Interviewer: The target is a phage tail protein from Aurantimonadaceae: MSSFMIATFTPPDNPSPGTTETHEPKVIRADFGDGYTQAAPAGLNSDRAEIEATWEILTPPERDQLVAFFTERGGFAPFYYRFPWHAEARKWTVERWSETLVVGSYHRINATFRESFTLAV

The starting minibinder is: SIEAYYSKFYNPKELKVYYKARKVVAAAGPSPLDQARALYEMILEYLKKPETRKGVRVILLVMLSAYEKASPEDKKKIAEMFEKVAAIEKALQ

The two are predicted to dock like this:
Amino acid sequence: MSSFMIATFTPPDNPSPGTTETHEPKVIRADFGDGYTQAAPAGLNSDRAEIEATWEILTPPERDQLVAFFTERGGFAPFYYRFPWHAEARKWTVERWSETLVVGSYHRINATFRESFTLAV
Amino acid sequence: SIEAYYSKFYNPKELKVYYKARKVVAAAGPSPLDQARALYEMILEYLKKPETRKGVRVILLVMLSAYEKASPEDKKKIAEMFEKVAAIEKALQ
Repeated sequence: MSSFMIATFTPPDNPSPGTTETHEPKVIRADFGDGYTQAAPAGLNSDRAEIEATWEILTPPERDQLVAFFTERGGFAPFYYRFPWHAEARKWTVERWSETLVVGSYHRINATFRESFTLAV
Repeated sequence: SIEAYYSKFYNPKELKVYYKARKVVAAAGPSPLDQARALYEMILEYLKKPETRKGVRVILLVMLSAYEKASPEDKKKIAEMFEKVAAIEKALQ
């Protein structure tokens, strides 16, 4: 069956210092009388990781590589990438990214990675 | 901190380069310009061999920290060093 292959992100280097991972588990809460509260996960895959990734000191070709990949994925198409502190690759989408000319010809790119739980694509 | 990030998330080769760059900064003294000049010389040595070229990224990150602390006048001088490195890297592609 021909499917859209889930691409693998191959950046020119590991993310730079300042990269952070955030979790905000989704929870259903019900309050009862007398201050009792029940809480449960909002569903399967209720904890979606979000990573603010930074690539510092990118040469123009390295910047072009990153921008081309993020542009081709369009913010909706998932891709595999294993961050250095993760045991395995996970699926991500990059919903937004930005770039700054830092010094000389070098660029910085910041990108927001959100974990994807889609079954395909 | 930068040290914590490299210690936790980078491979041993990158960490070794980072510590060497820290020693270069320490030996250069408190002037951001002098620190950047010393790091630039280290970068030039690392660019000579394919096996050390990947370490240049780590040294550039340390040099960026010196750039950010420098006076506006010294920032111009340090930016010239970054541009020279970028030109050499382009030529080595």

Designer: All structures and outcomes here are computed predictions, untested by experiment.

Interviewer: The first step changes the binder's phenylalanine 9 to tryptophan and arginine 57 to phenylalanine. What happens?

Designer: The pair is predicted to be severely damaging, so the start remains the reference, our best design so far. Originally, Phe9 rests against target Trp85, and Arg57 forms salt bridges with target Asp13 and Glu62. The variant cannot be placed reliably, leaving the cause unclear.

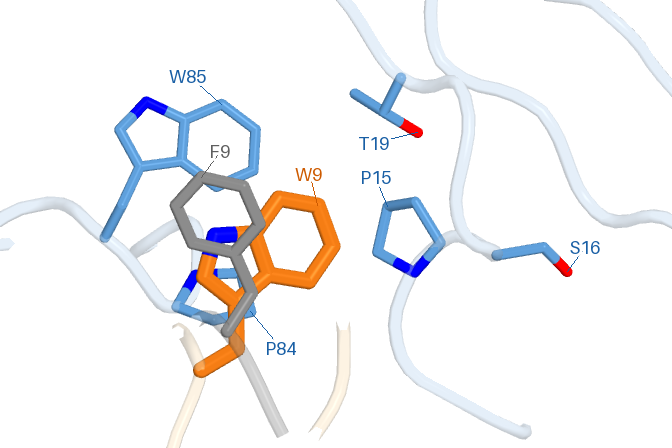
Phenylalanine 9 (gray) to tryptophan (orange), with target residues including Pro15 and Trp85 in blue. Here and below, any dashes link polar atoms that lie close in one sampled model; some don't hold up in repeat predictions, and the text doesn't count them.

Interviewer: What about tyrosine 5 to methionine with arginine 57 to glutamate?

Designer: That is computed to be unfavorable. Met5 loses tyrosine's hydrogen bonds to the target backbone at Pro15 and Ser16. Glu57 gives up both salt bridges and sits near target Asp13, probably repelling it.

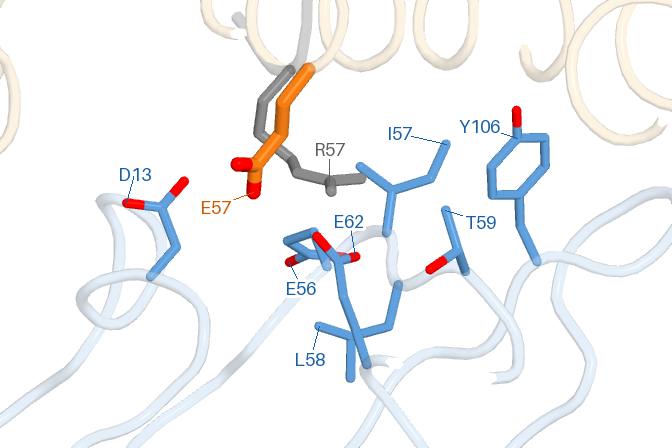
Arginine 57 to glutamate, near target Asp13 and Glu62.

Interviewer: And leucine 60 to tyrosine with phenylalanine 82 to histidine?

Designer: This step is predicted to be severely damaging. Both original residues touch target Tyr106, with Leu60 also meeting target Ile57 and Phe82 target Val103. Polar groups may suit this hydrophobic patch poorly, but no dependable structure confirms that.

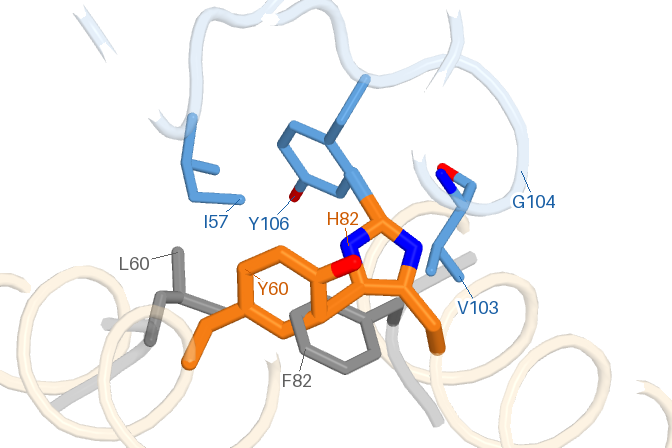
Leucine 60 to tyrosine and phenylalanine 82 to histidine, near target Ile57, Val103 and Tyr106.

Interviewer: Tyrosine 5 to tryptophan alone?

Designer: It is predicted to be tolerated, without improving the reference. The larger ring spreads onto target Thr19 and Trp85 but loses tyrosine's hydrogen bonds, perhaps an even trade.

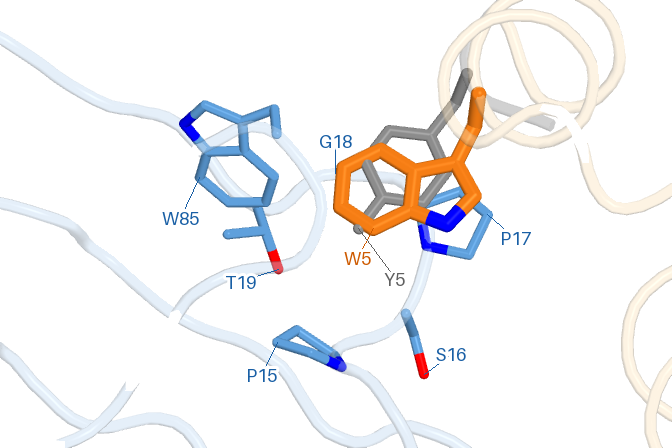
Tyrosine 5 to tryptophan, near target Pro17, Thr19 and Trp85.

Interviewer: How do tyrosine 6 to tryptophan and arginine 57 to leucine fare?

Designer: Together they are computed to be unfavorable. Trp6 still touches target Pro17, and Leu57 target Ile57. Leucine cannot supply arginine's salt bridges or hydrogen bond, a plausible cost.

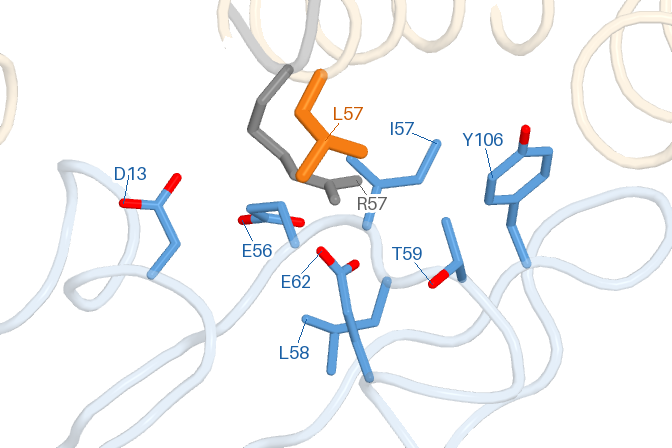
Arginine 57 to leucine, near target Asp13, Ile57 and Glu62.

Interviewer: Leucine 61 to lysine with alanine 66 to leucine?

Designer: This pair is predicted to be advantageous and becomes the reference. Lys61 keeps leucine's contact with target Glu56, adds target Ile57 and forms a salt bridge with target Asp13. Position 66 has no consistent target contact either way, though its contribution cannot be excluded.

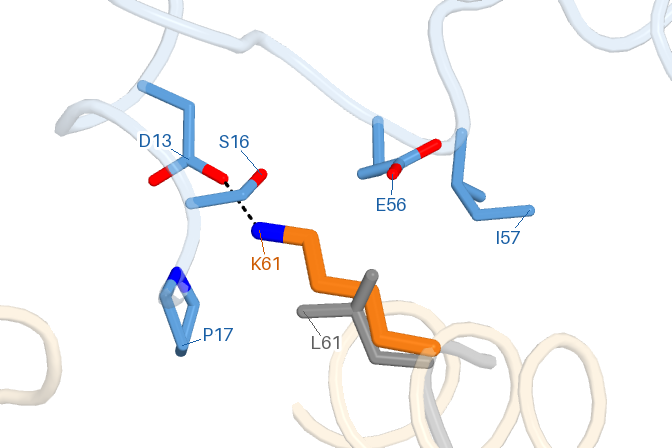
Leucine 61 to lysine, near target Asp13, Glu56 and Ile57.

Interviewer: What of leucine 60 to phenylalanine with leucine 64 to valine?

Designer: They are predicted to be damaging. Phe60 keeps the same partners, but the shorter Val64 loses target Glu56, and binder Arg57 loses its hydrogen bond to target Ile57's backbone. Shape seems to matter alongside hydrophobicity.

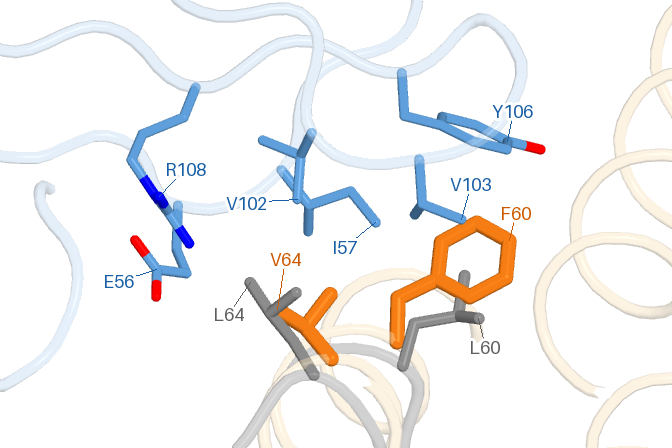
Leucine 60 to phenylalanine and leucine 64 to valine, near target Ile57 and Tyr106.

Interviewer: Glutamate 89 to glutamine?

Designer: The replacement is computed to be favorable and joins the reference. Both side chains hydrogen-bond to target Tyr106, so that contact doesn't explain the gain. A neutral amide may be easier to shield from water, and binder Arg57 also regains a salt bridge with target Asp13.

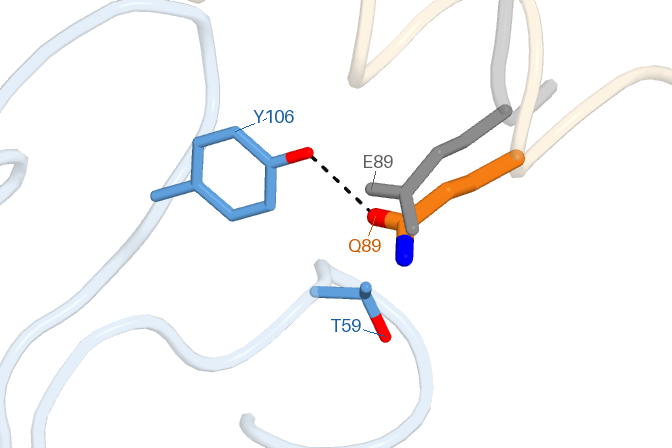
Glutamate 89 to glutamine, near target Thr59 and Tyr106.

Interviewer: Tyrosine 10 to arginine with glutamate 14 to lysine?

Designer: That step is predicted to be damaging. Lys14 turns a like-charge encounter with target Asp13 into a salt bridge. However, Arg10 loses tyrosine's contact with target Pro17, and binder Phe9's backbone lets go of target Asn14, which may outweigh it.

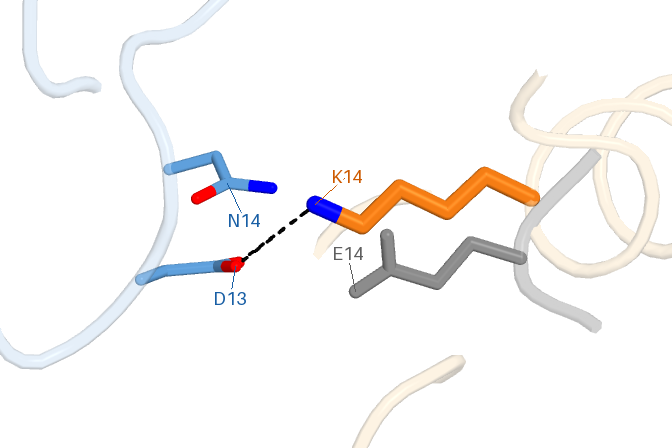
Glutamate 14 to lysine, near target Asp13 and Asn14.

Interviewer: What does phenylalanine 9 to glutamate do?

Designer: It is computed to be unfavorable. The ring lies against target Ser16, Pro17, Thr19 and Trp85, whereas glutamate finds no lasting partner. This surface apparently prefers a nonpolar ring to a carboxylate.

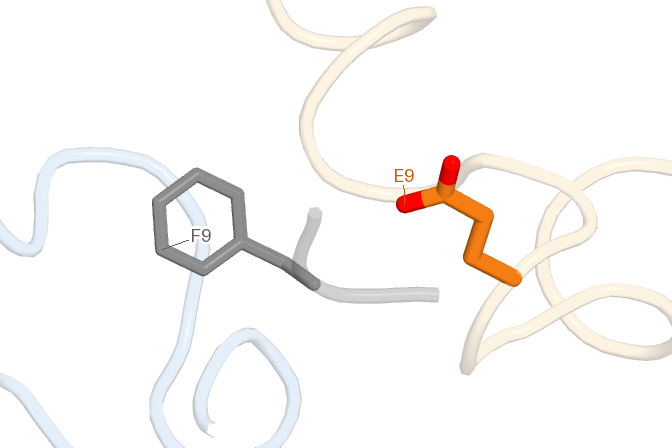
Phenylalanine 9 to glutamate, with the old binder overlaid on the new pose and no target residue close enough to draw.

Interviewer: Tyrosine 5 to phenylalanine with leucine 60 to alanine?

Designer: These are predicted to be damaging. Without its hydroxyl, position 5 loses the hydrogen bond it now makes to target Gly18's backbone. The small Ala60 keeps target Ile57 but falls short of target Tyr106. Either loss could matter.

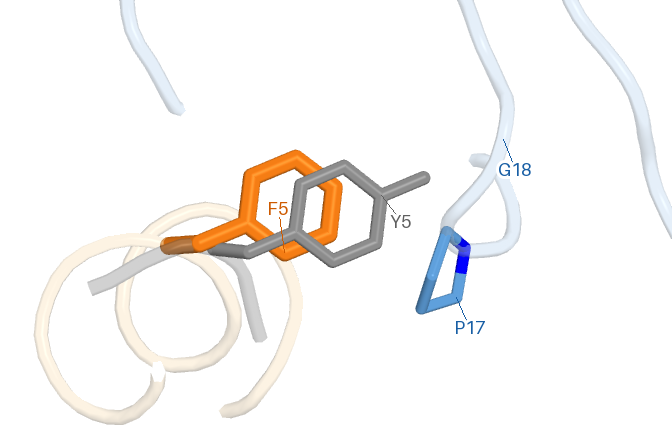
Tyrosine 5 to phenylalanine, near target Pro17 and Gly18.

Interviewer: And arginine 57 to lysine with glutamate 83 to lysine?

Designer: The combination is predicted to be tolerated, and the reference stands. Lys57 loses target Asp13 but keeps the bonds to target Glu62 and Ile57, which may suffice. Position 83 touches target Gly104 with either charge.

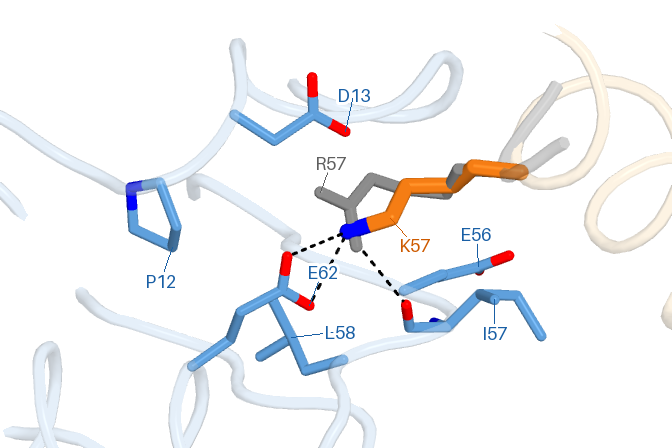
Arginine 57 to lysine, near target Asp13, Ile57 and Glu62.

Interviewer: Lysine 8 to glutamine with phenylalanine 9 to aspartate?

Designer: This is computed to be unfavorable. Both original residues lean on target Trp85, and neither replacement holds any target contact, echoing glutamate at position 9.

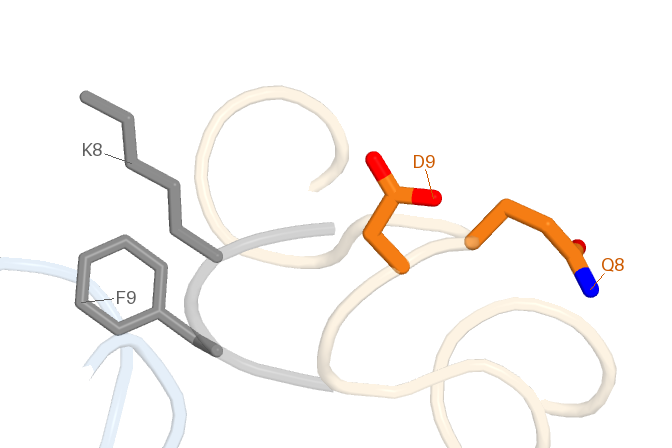
Lysine 8 to glutamine and phenylalanine 9 to aspartate, with the old binder overlaid on the new pose and no target residue within drawing range.

Interviewer: How about leucine 60 to asparagine?

Designer: It is predicted to be damaging. Though similar in size, polar asparagine keeps target Ile57 and loses target Tyr106. This single replacement suggests that position 60 should span both with a hydrophobic side chain.

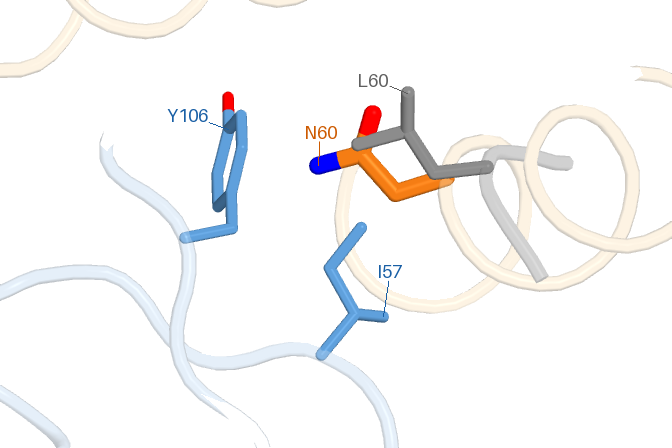
Leucine 60 to asparagine, near target Ile57 and Tyr106.

Interviewer: Tyrosine 10 to arginine, now with phenylalanine 82 to tyrosine?

Designer: The pairing is computed to be unfavorable. Arg10 trades target Pro17 for polar bonds to target Asp13, Asn14 and Pro15, while binder Tyr5 and Phe9 lose hydrogen bonds. Tyr82 keeps phenylalanine's partners. New bonds may not repay disturbing their neighbors.

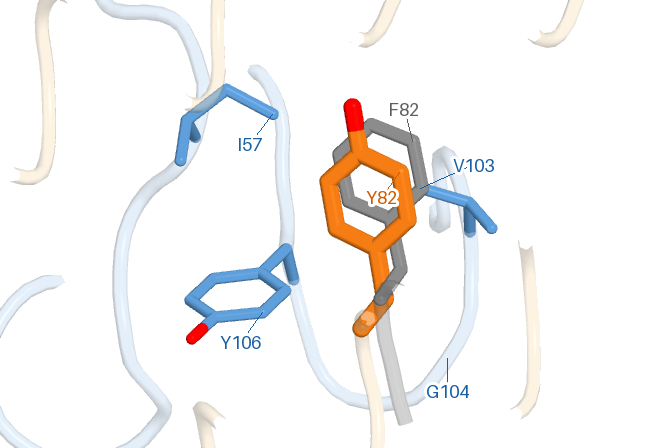
Phenylalanine 82 to tyrosine, near target Val103 and Tyr106.

Interviewer: Lysine 61 to arginine with alanine 86 to glutamate?

Designer: They are predicted to be tolerated, but are not carried forward. Position 61 moves its salt bridge from target Asp13 to target Glu56, and Glu86 preserves alanine's backbone hydrogen bond to target Tyr106.

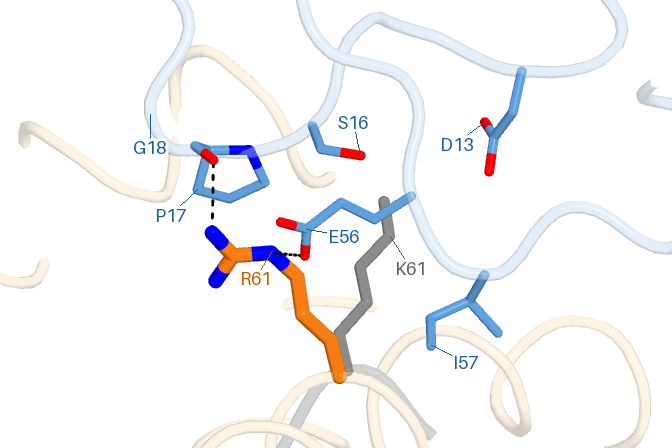
Lysine 61 to arginine, near target Asp13, Pro17 and Glu56.

Interviewer: What if alanine 86 to glutamate accompanies leucine 64 to valine?

Designer: That is computed to be neutral, leaving the reference unchanged. Val64 keeps target Ile57 but loses target Val102, while Glu86 adds hydrogen bonds to target Ser105, possibly compensating.

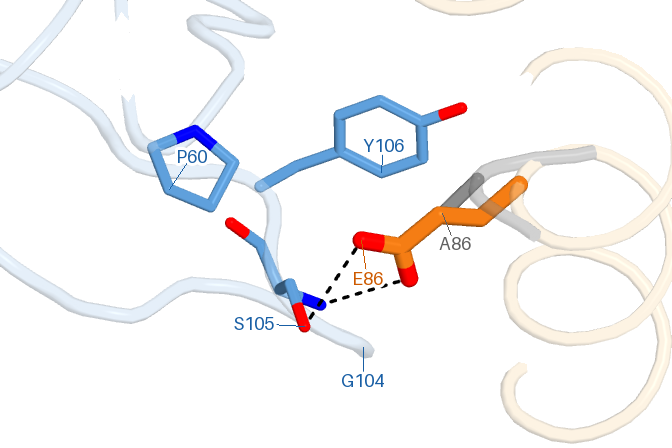
Alanine 86 to glutamate, near target Ser105 and Tyr106.

Interviewer: Glutamate 14 to glutamine with phenylalanine 82 to methionine?

Designer: This step is predicted to be advantageous and becomes the reference. Gln14 replaces likely repulsion from target Asp13 with a hydrogen bond, although binder Lys61 loses its salt bridge there. Flexible Met82 retains the contacts with target Val103 and Tyr106. Neither replacement can be credited alone.

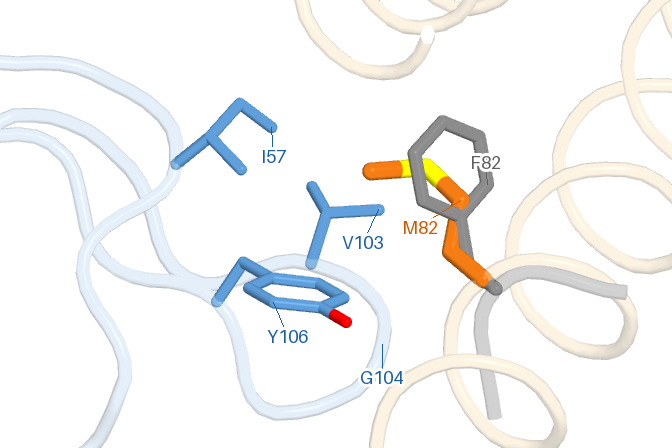
Phenylalanine 82 to methionine, near target Val103 and Tyr106.

Interviewer: Which design is best overall?

Designer: That reference, carrying Gln14, Lys61, Leu66, Met82 and Gln89. It is computed to be far more favorable than the start, with a confidently predicted interface: SIEAYYSKFYNPKQLKVYYKARKVVAAAGPSPLDQARALYEMILEYLKKPETRKGVRVILKVMLSLYEKASPEDKKKIAEMMEKVAAIQKALQ

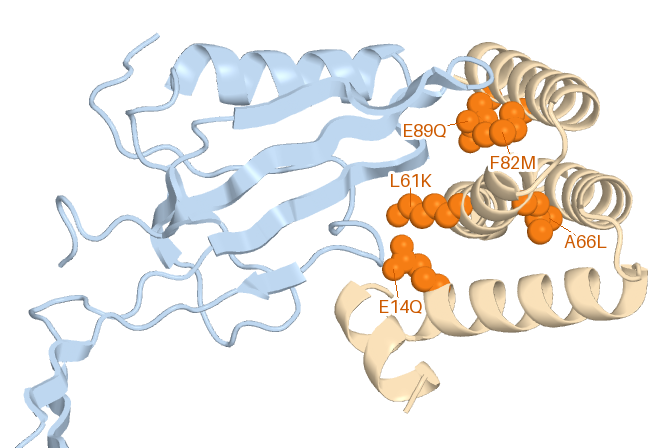
The final complex, with the target pale blue, the binder pale orange and the changed side chains as orange spheres.

Interviewer: What does this target want from a binder?

Designer: The predictions favor three things. First, aromatic binder residues along the target's loop around Pro17 and at its Trp85: phenylalanine at 9, tyrosine at 10, and tyrosine or tryptophan at 5.

Second, the target's acidic Asp13, Glu56 and Glu62 appear to suit arginine or lysine at binder positions 57 and 61, with neutral glutamine at 14.

Third, target Ile57, Val103 and Tyr106 appear to want well-fitted hydrophobic partners, such as binder Leu60 and Met82, with Gln89 offering an uncharged hydrogen bond.

The predictions argue against acids at binder position 9 and asparagine at 60. Less certainly, because those replacements come in pairs, they disfavor removing the positive charge at 57, arginine at 10, and tiny or aromatic side chains at 60.